# Substitutions in an antibody Fv against a Rhodothermus S30EA protein

The target is the putative sigma 54 modulation protein/ribosomal protein S30EA from Rhodothermus, possibly a single domain of it.

Target sequence: MEIPEIAFEYYSENHELTDALKAKVEQRIQKLAKKHHDITGVSVAIQRVEHTHTPHAYRARVVVYHKPENVVATEVAPTVEESLLRALDSVERQVREQRRKLREQWKRP

Starting Fv: VH: QVQLVQSGAEVKKPGASVKVSCKAFGYTFNTFFIHWVRQAPGQGLEWVGWIFPKNGVTNYAQKFQGRVTMTRDTSISTAYMELSRLRSDDTAVYYCARPTDHYPALAIWGQGTMVTVSS VL: DIQMTQSPSSVSASVGDRVTIACRASESIRDDVNWYQQRPGKAPQLLIYAASSLESGVPSRFSGSGSGTDFTLTINSLQPEDFATYYCQQQYNTPLTFGGGTKLEIK

Predicted structure:
């Protein structure tokens, strides 16, 4: 049987999350979910960050709804894509690390 | 004219169940989470959980796990929250809410449904 | 669960005053704080999201600041319609949690 369907929600102020970027998110998360069956949802938010003396940057917030607890990453970068991909890299790393820690706890007791 | 319209007030006895409805208007129901938040009289706000209407996936606060069930009927753009084994401290106004388009903060709220549990 | 502690629990102020409400998270939540206004008998209304971003249609006399664990909502030049209870809320992790509220009374 297939991996449970995952809820995806997307937020951006000025259409910064294109269909192409959403497809990248979903592809990455579906790949992650093959090894982490308890992922139920993902939330992605993009905000433009204002600076008084520099060009704008973008803040990407990614939440993975996952047991035993959600993982969250926030990254700031000069482009939407860079901030988003760095946030995805971070949540993927956190999900793998959470699984590693659970295996260590299981072995100990 | 995006709005959420909830069912009317309910009076229940301890041990009963209640099912509150939340009908969505003016937007694509399937694409936004619906959150449920309650407020006991004179008290603050307490998050109950969310449902994603497109596929029915839910996330409940642990406090309510085992007593709450969130469902939806996409054909009528309506979300439901059912709370079972009611106690007097479940007396509260129950709100449904939807995030903004740009951030997951809750911008669109239903009018609230008062649920009173009394013996 | 992340606790959100608001202070003061109530404040009394005059029209035209500047009012500041504080909110502290029990752990770092970066800037994932929202602020809501709730008038008596009404549903909450979003004012500020992501610590400092003003929601559309909210008067510019409202502003938010802070990051990490310490956050503030500021109302400049208080108006009669600002009589309400104000809640902070963390968006960092589920369960989503709210501060205990600050009741603002206009004198």
């Amino acid at each position: 049987m297939e991996i449970p369907e995952i809820a995806f929600e997307y937020y951006s102020e000025n259409h910064e999350l294109t269909d192409a970027l959403k497809a990248k998110v979903e592809q990455r998360i579906q790949k992650l979910a093959k090894k982490h069956h308890d992922i139920t949802g993902v939330s992605v938010a993009i905000q433009r960050v204002e600076h008084t003396h520099t060009p704008h940057a973008y803040r990407a917030r990614v939440v993975v709804y996952h047991k035993p607890e959600n993982v969250v990453a926030t990254e700031v970068a000069p482009t939407v894509e860079e901030s988003l991909l760095r946030a995805l890299d971070s949540v993927e790393r956190q999900v793998r690390e959470q699984r590693r820690k659970l295996r260590e706890q299981w072995k100990r007791p | 004219q995006v709005q959420l319209v909830q069912s009317g007030a309910e009076v229940k006895k301890p041990g009963a169940s209640v099912k509150v409805s939340c009908k969505a208007f003016g937007y694509t129901f399937n694409t936004f989470f619906i959150h449920w938040v309650r407020q006991a009289p004179g008290q603050g706000l307490e998050w109950v959980g969310w449902i994603f209407p497109k596929n029915g996936v839910t996330n409940y606060a642990q406090k309510f796990q085992g007593r709450v069930t969130m469902t939806r009927d996409t054909s009528i753009s309506t979300a439901y929250m059912e709370l079972s084994r009611l106690r007097s401290d479940d007396t509260a106004v129950y709100y449904c809410a939807r995030p903004t388009d740009h951030y997951p903060a809750l911008a669109i709220w239903g009018q609230g449904t008062m649920v009173t549990v009394s013996s | 669960d992340i606790q959100m502690t608001q202070s003061p629990s109530s404040v009394s102020a005059s029209v035209g005053d500047r009012v500041t409400i504080a909110c502290r998270a029990s752990e770092s939540i970066r800037d994932d704080v929202n602020w809501y206004q709730q008038r008596p008998g009404k549903a909450p209304q979003l004012l500020i999201y992501a610590a400092s971003s003003l929601e559309s249609g909210v008067p510019s006399r409202f502003s938010g600041s802070g990051s990490g664990t310490d956050f503030t909502l500021t109302i400049n030049s208080l108006q009669p319609e600002d009589f309400a209870t104000y809640y902070c809320q963390q968006q960092y992790n589920t369960p989503l949690t709210f501060g205990g509220g600050t009741k603002l009374e206009i004198k």

Every structure and binding outcome here comes from computation, not experiment. Numbering runs sequentially along each chain. Binder residues are marked VH or VL.

The starting design sits mainly on the target's strands. VH F33 and F52 cover target A7, VH W50 meets target Y65, and VH P99 and P104 rest on target Y11. VL D31 and D32 form salt bridges with target R59 and R61, respectively, while VL N93 and T94 hydrogen-bond to target N70 in a loop. This design is the current lead.

## 1. VH V57->Y

Predicted affinity falls sharply with VH V57->Y. The valine, in CDR-H2, lies against target T40, whereas the tyrosine candidate cannot be placed reliably on the target. The ring may need more room than this site offers.

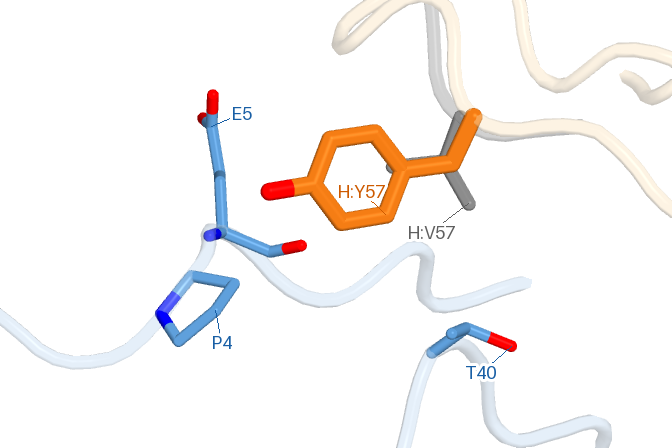
VH V57->Y laid onto the earlier pose near target P4, E5 and T40, with the old side chain gray, the new one orange and target residues blue. These views use one predicted model apiece and draw its polar contacts as dashes; the text goes by what most predictions agree on, which may be fewer bonds.

## 2. VH N59->F/P99->Y

VH N59->F/P99->Y is predicted to be very harmful. In the current lead, VH N59 in CDR-H2 only grazes target Y65, and VH P99 in CDR-H3 rests on target Y11. With aromatic rings at both positions, no dependable complex emerges. Either substitution could be responsible.

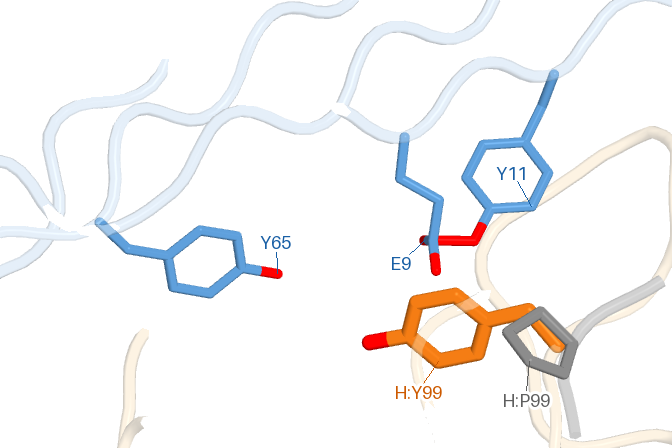
VH P99->Y with target E9, Y11 and Y65.

## 3. VH P99->Y

With VH P99->Y alone, predicted affinity falls steeply. The proline's contact with target Y11 gives way to an uncertain binding mode, perhaps because tyrosine crowds the base of CDR-H3. This is enough to account for the previous result, leaving the effect of VH N59->F unknown.

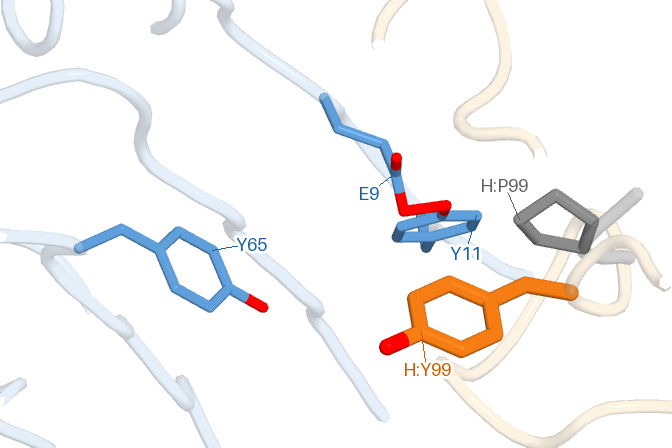
VH P99->Y beside target E9, Y11 and Y65.

## 4. VH W50->V/P104->Q

VH W50->V/P104->Q brings a large fall in predicted affinity. The CDR-H2 tryptophan meets target Y65 and the CDR-H3 proline meets target Y11, but the candidate has no trustworthy placement. Lost aromatic surface or a looser, more polar CDR-H3 could be the cause.

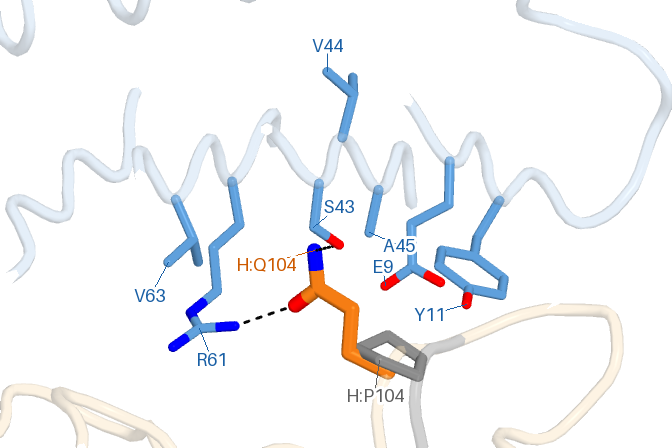
VH P104->Q among target residues including Y11, S43, A45 and R61.

## 5. VH D101->E

VH D101->E is predicted to be harmless, with no clear gain. The CDR-H3 aspartate skims target Y10, Y11 and S12. Glutamate forms a backbone-to-backbone hydrogen bond with target S12, while VL Y49 loses its bond to target E13. These changes may cancel, and the starting design remains the current lead.

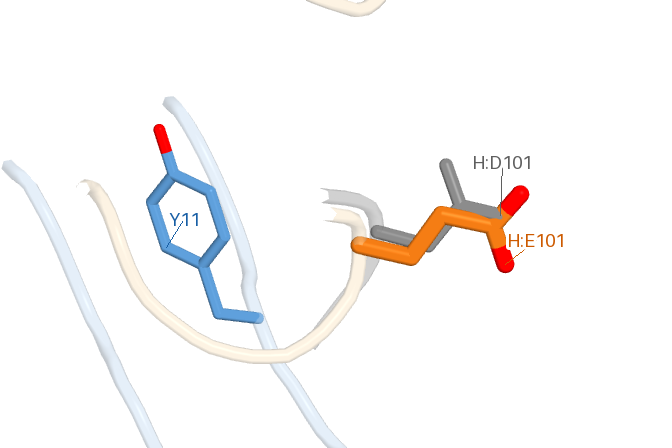
VH D101->E near target Y11.

## 6. VH P99->Q

For VH P99->Q, predicted affinity falls a long way. Once glutamine replaces the proline against target Y11, the Fv has no convincing pose. A flexible polar side chain fares like the aromatic one, suggesting either limited space or a need for proline's backbone shape.

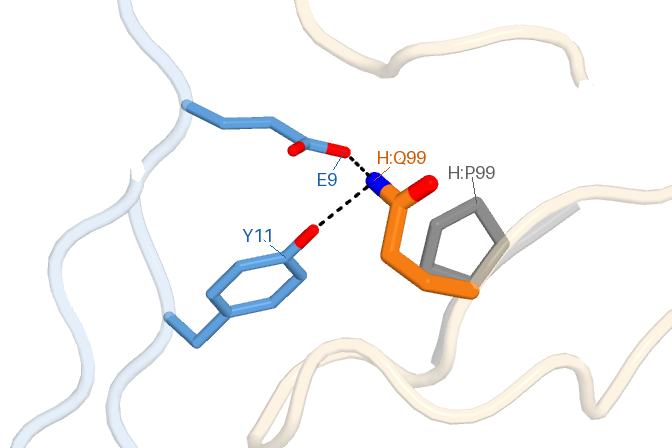
VH P99->Q with target E9 and Y11.

## 7. VH F32->H/P99->G

Predicted affinity rises sharply with VH F32->H/P99->G, which becomes the current lead. In CDR-H1, VH F32 has no lasting target contact, but histidine settles against target Y11, which the new glycine only brushes. VH F33 gains a backbone hydrogen bond to target E9 and packing against target Y65, and VH Y103 reaches target A45. VL Y49 loses its bond to target E13.

Removing bulk at VH 99 may let the neighboring loops sit closer, which would fit the tyrosine and glutamine results. Neither substitution is tested alone, so the gain belongs to the pair.

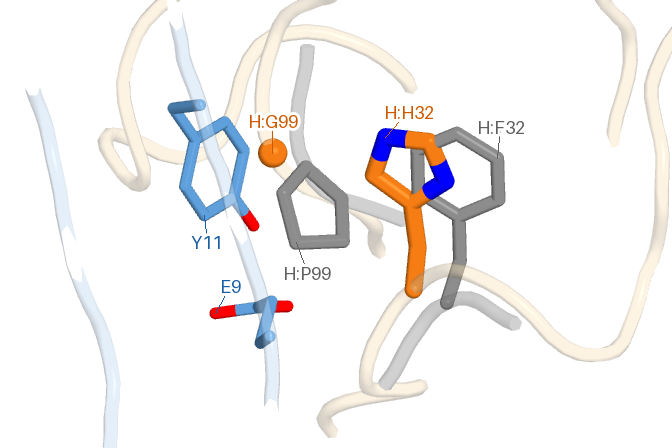
VH F32->H/P99->G with target E9 and Y11.

## 8. VL D32->E/Q91->W

VL D32->E/Q91->W is predicted to be harmful and is dropped. Glutamate in CDR-L1 preserves the packing and salt bridge with target R61. Tryptophan in CDR-L3 keeps the backbone hydrogen bond to that arginine and also lies against it, as VH Y103 now does. The added contacts do not explain the decline.

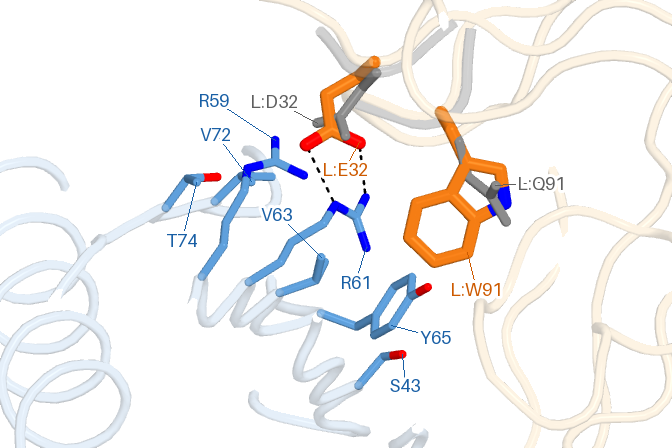
VL D32->E/Q91->W among target residues including R59, R61, V63 and V72.

## 9. VH T100->S/VL S53->N

VH T100->S/VL S53->N is predicted to be helpful, and both substitutions join the current lead. Before and after, VH 100 in CDR-H3 makes only glancing contact with target Y11, as VL 53 in CDR-L2 does with target Q47. The contacts offer no reason for the gain from these modest polar exchanges.

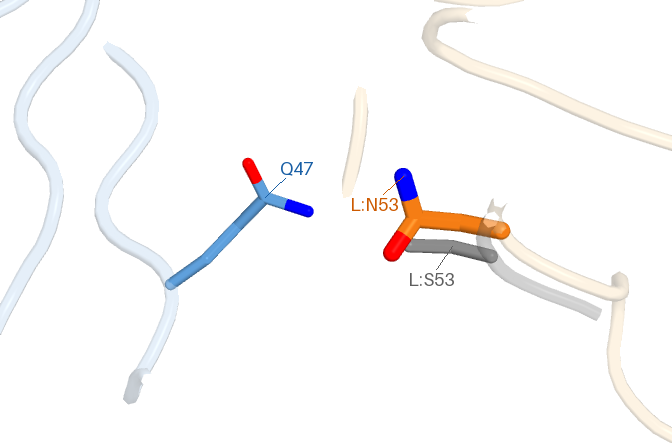
VL S53->N near target Q47.

## 10. VH S100->T/VL D31->A

With VH S100->T/VL D31->A, predicted affinity falls. The restored threonine skims target Y11 just as serine does. Alanine in CDR-L1 gives up the salt bridge to target R59 and makes no stable contact in return. Losing that charge pair is a plausible cause, though the reversion may contribute.

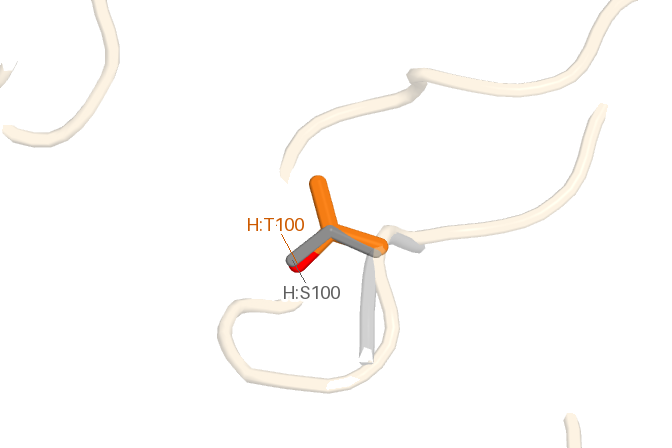
VH S100->T, with no target residue close enough to draw.

## 11. VH F52->R/D101->P

VH F52->R/D101->P is predicted to be strongly harmful. In the current lead, VH F52 in CDR-H2 covers target A7 and F8, while VH D101 lightly meets target Y11 and S12. The candidate's placement is unresolved. Arginine may suit that nonpolar contact poorly, or proline may distort CDR-H3.

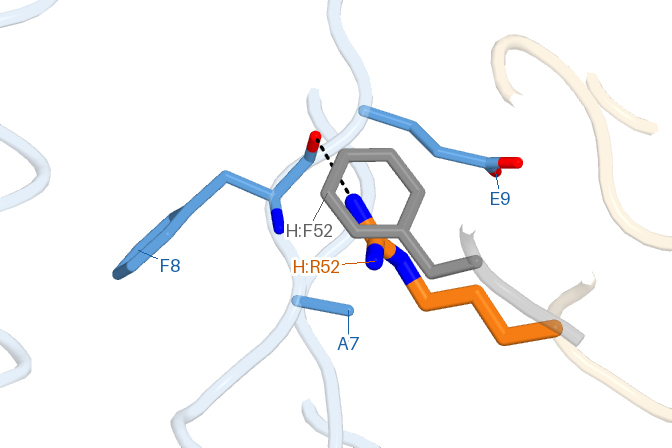
VH F52->R beside target A7, F8 and E9.

## 12. VH H102->L/VL R30->W

Predicted affinity falls for VH H102->L/VL R30->W. Leucine in CDR-H3 leans on target E13 as histidine does, but offers the carboxylate no polar partner. In CDR-L1, arginine grazes target V72, A73 and T74, whereas tryptophan finds no consistent contact. Either shift toward nonpolar chemistry might carry the cost.

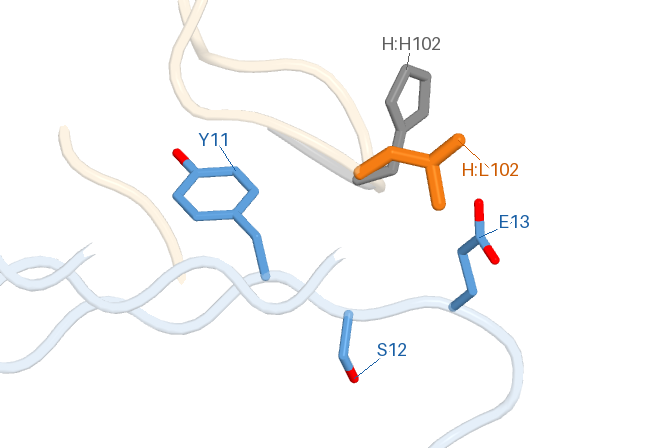
VH H102->L with target Y11, S12 and E13.

## 13. VL L96->F

VL L96->F leaves predicted affinity about level. The CDR-L3 leucine has no persistent target contact, while the larger phenylalanine reaches target Y65. That extra packing brings no clear benefit, so the current lead keeps leucine.

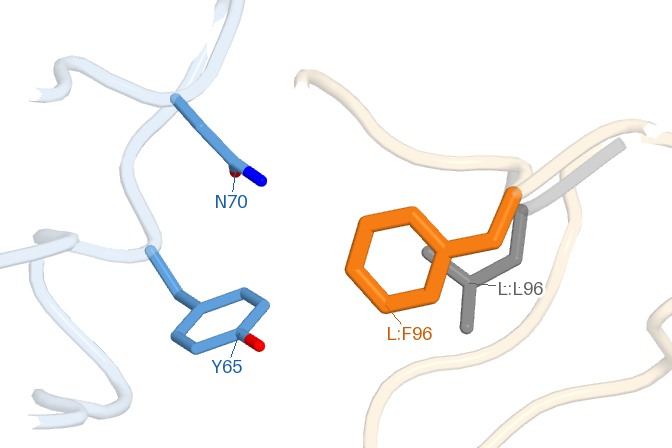
VL L96->F near target Y65 and N70.

## 14. VH H32->F/Y103->E

Under VH H32->F/Y103->E, predicted affinity falls steeply. The restored phenylalanine maintains packing with target Y11. In CDR-H3, however, tyrosine lies across target A45 and Q47, whereas glutamate scarcely reaches target Y11 and A45. The missing ring seems the likelier cause, although the reversion cannot be excluded.

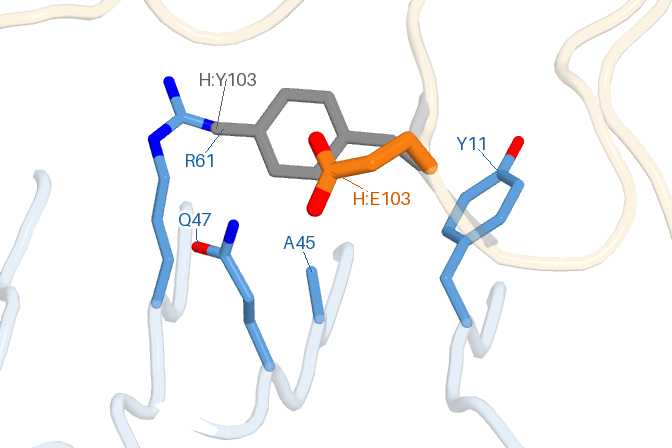
VH Y103->E with target Y11, A45, Q47 and R61.

## 15. VH W50->L

Predicted affinity rises with VH W50->L, and this candidate becomes the current lead. The CDR-H2 tryptophan presses on target A7 and Y65, while leucine only brushes the latter. VH F33 gains packing with target F8 and V42, and VH F52 trades target F8 for T40. VH N55 loses its hydrogen bond to the target I6 backbone, and VH V57 loses its packing on target E5.

The smaller residue may let neighboring rings settle onto the strands. Smaller is not necessarily better, since valine here fares badly in candidate 4, albeit alongside VH P104->Q.

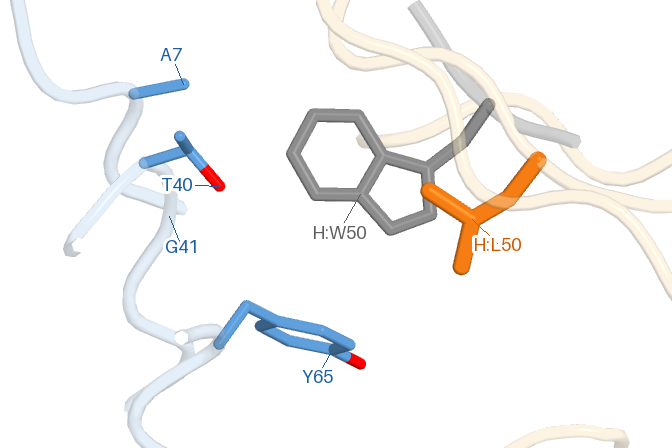
VH W50->L with target A7, T40, G41 and Y65.

## The final design

Candidate 15 is the best overall, with a confidently modelled interface and predicted affinity far above the start. It carries VH F32->H/W50->L/P99->G/T100->S and VL S53->N.

Final Fv: VH: QVQLVQSGAEVKKPGASVKVSCKAFGYTFNTHFIHWVRQAPGQGLEWVGLIFPKNGVTNYAQKFQGRVTMTRDTSISTAYMELSRLRSDDTAVYYCARGSDHYPALAIWGQGTMVTVSS VL: DIQMTQSPSSVSASVGDRVTIACRASESIRDDVNWYQQRPGKAPQLLIYAASNLESGVPSRFSGSGSGTDFTLTINSLQPEDFATYYCQQQYNTPLTFGGGTKLEIK

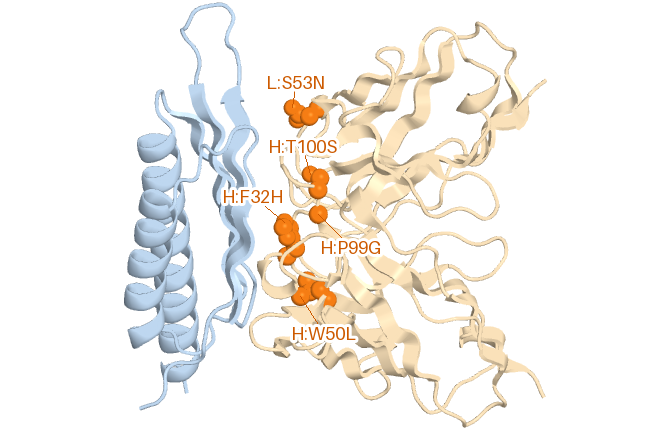
The whole final complex, with the target pale blue, the binder pale orange and side chains that differ from the start as orange spheres.

## What the predictions favor for this target

The predictions favor aromatic side chains across the target's strands. VH F33 covers target A7, F8, E9, V42 and Y65, and VH F52 covers target A7, T40, G41 and Y65. VH Y103 lies on target A45 and Q47 and hydrogen-bonds to target R59. Around target Y11, the favored combination is VH H32 and P104 with minimal bulk at VH G99.

Polar contacts complete the modelled interface. Acidic VL D31 and D32 pair with target R59 and R61, VL N93 and T94 hydrogen-bond to target N70, and VH N55 bonds to the backbone of target E5 and T40. VH H102 rests on target E13.

The predictions disfavor tyrosine or glutamine at VH 99 and tyrosine at VH 57, and prefer leucine to tryptophan at VH 50. Paired substitutions also argue, less directly, against charges in place of VH F52 or Y103 and against removing the acid at VL 31. Larger rings that add contacts, as at VL 91 and 96, bring no predicted gain in the candidates tried.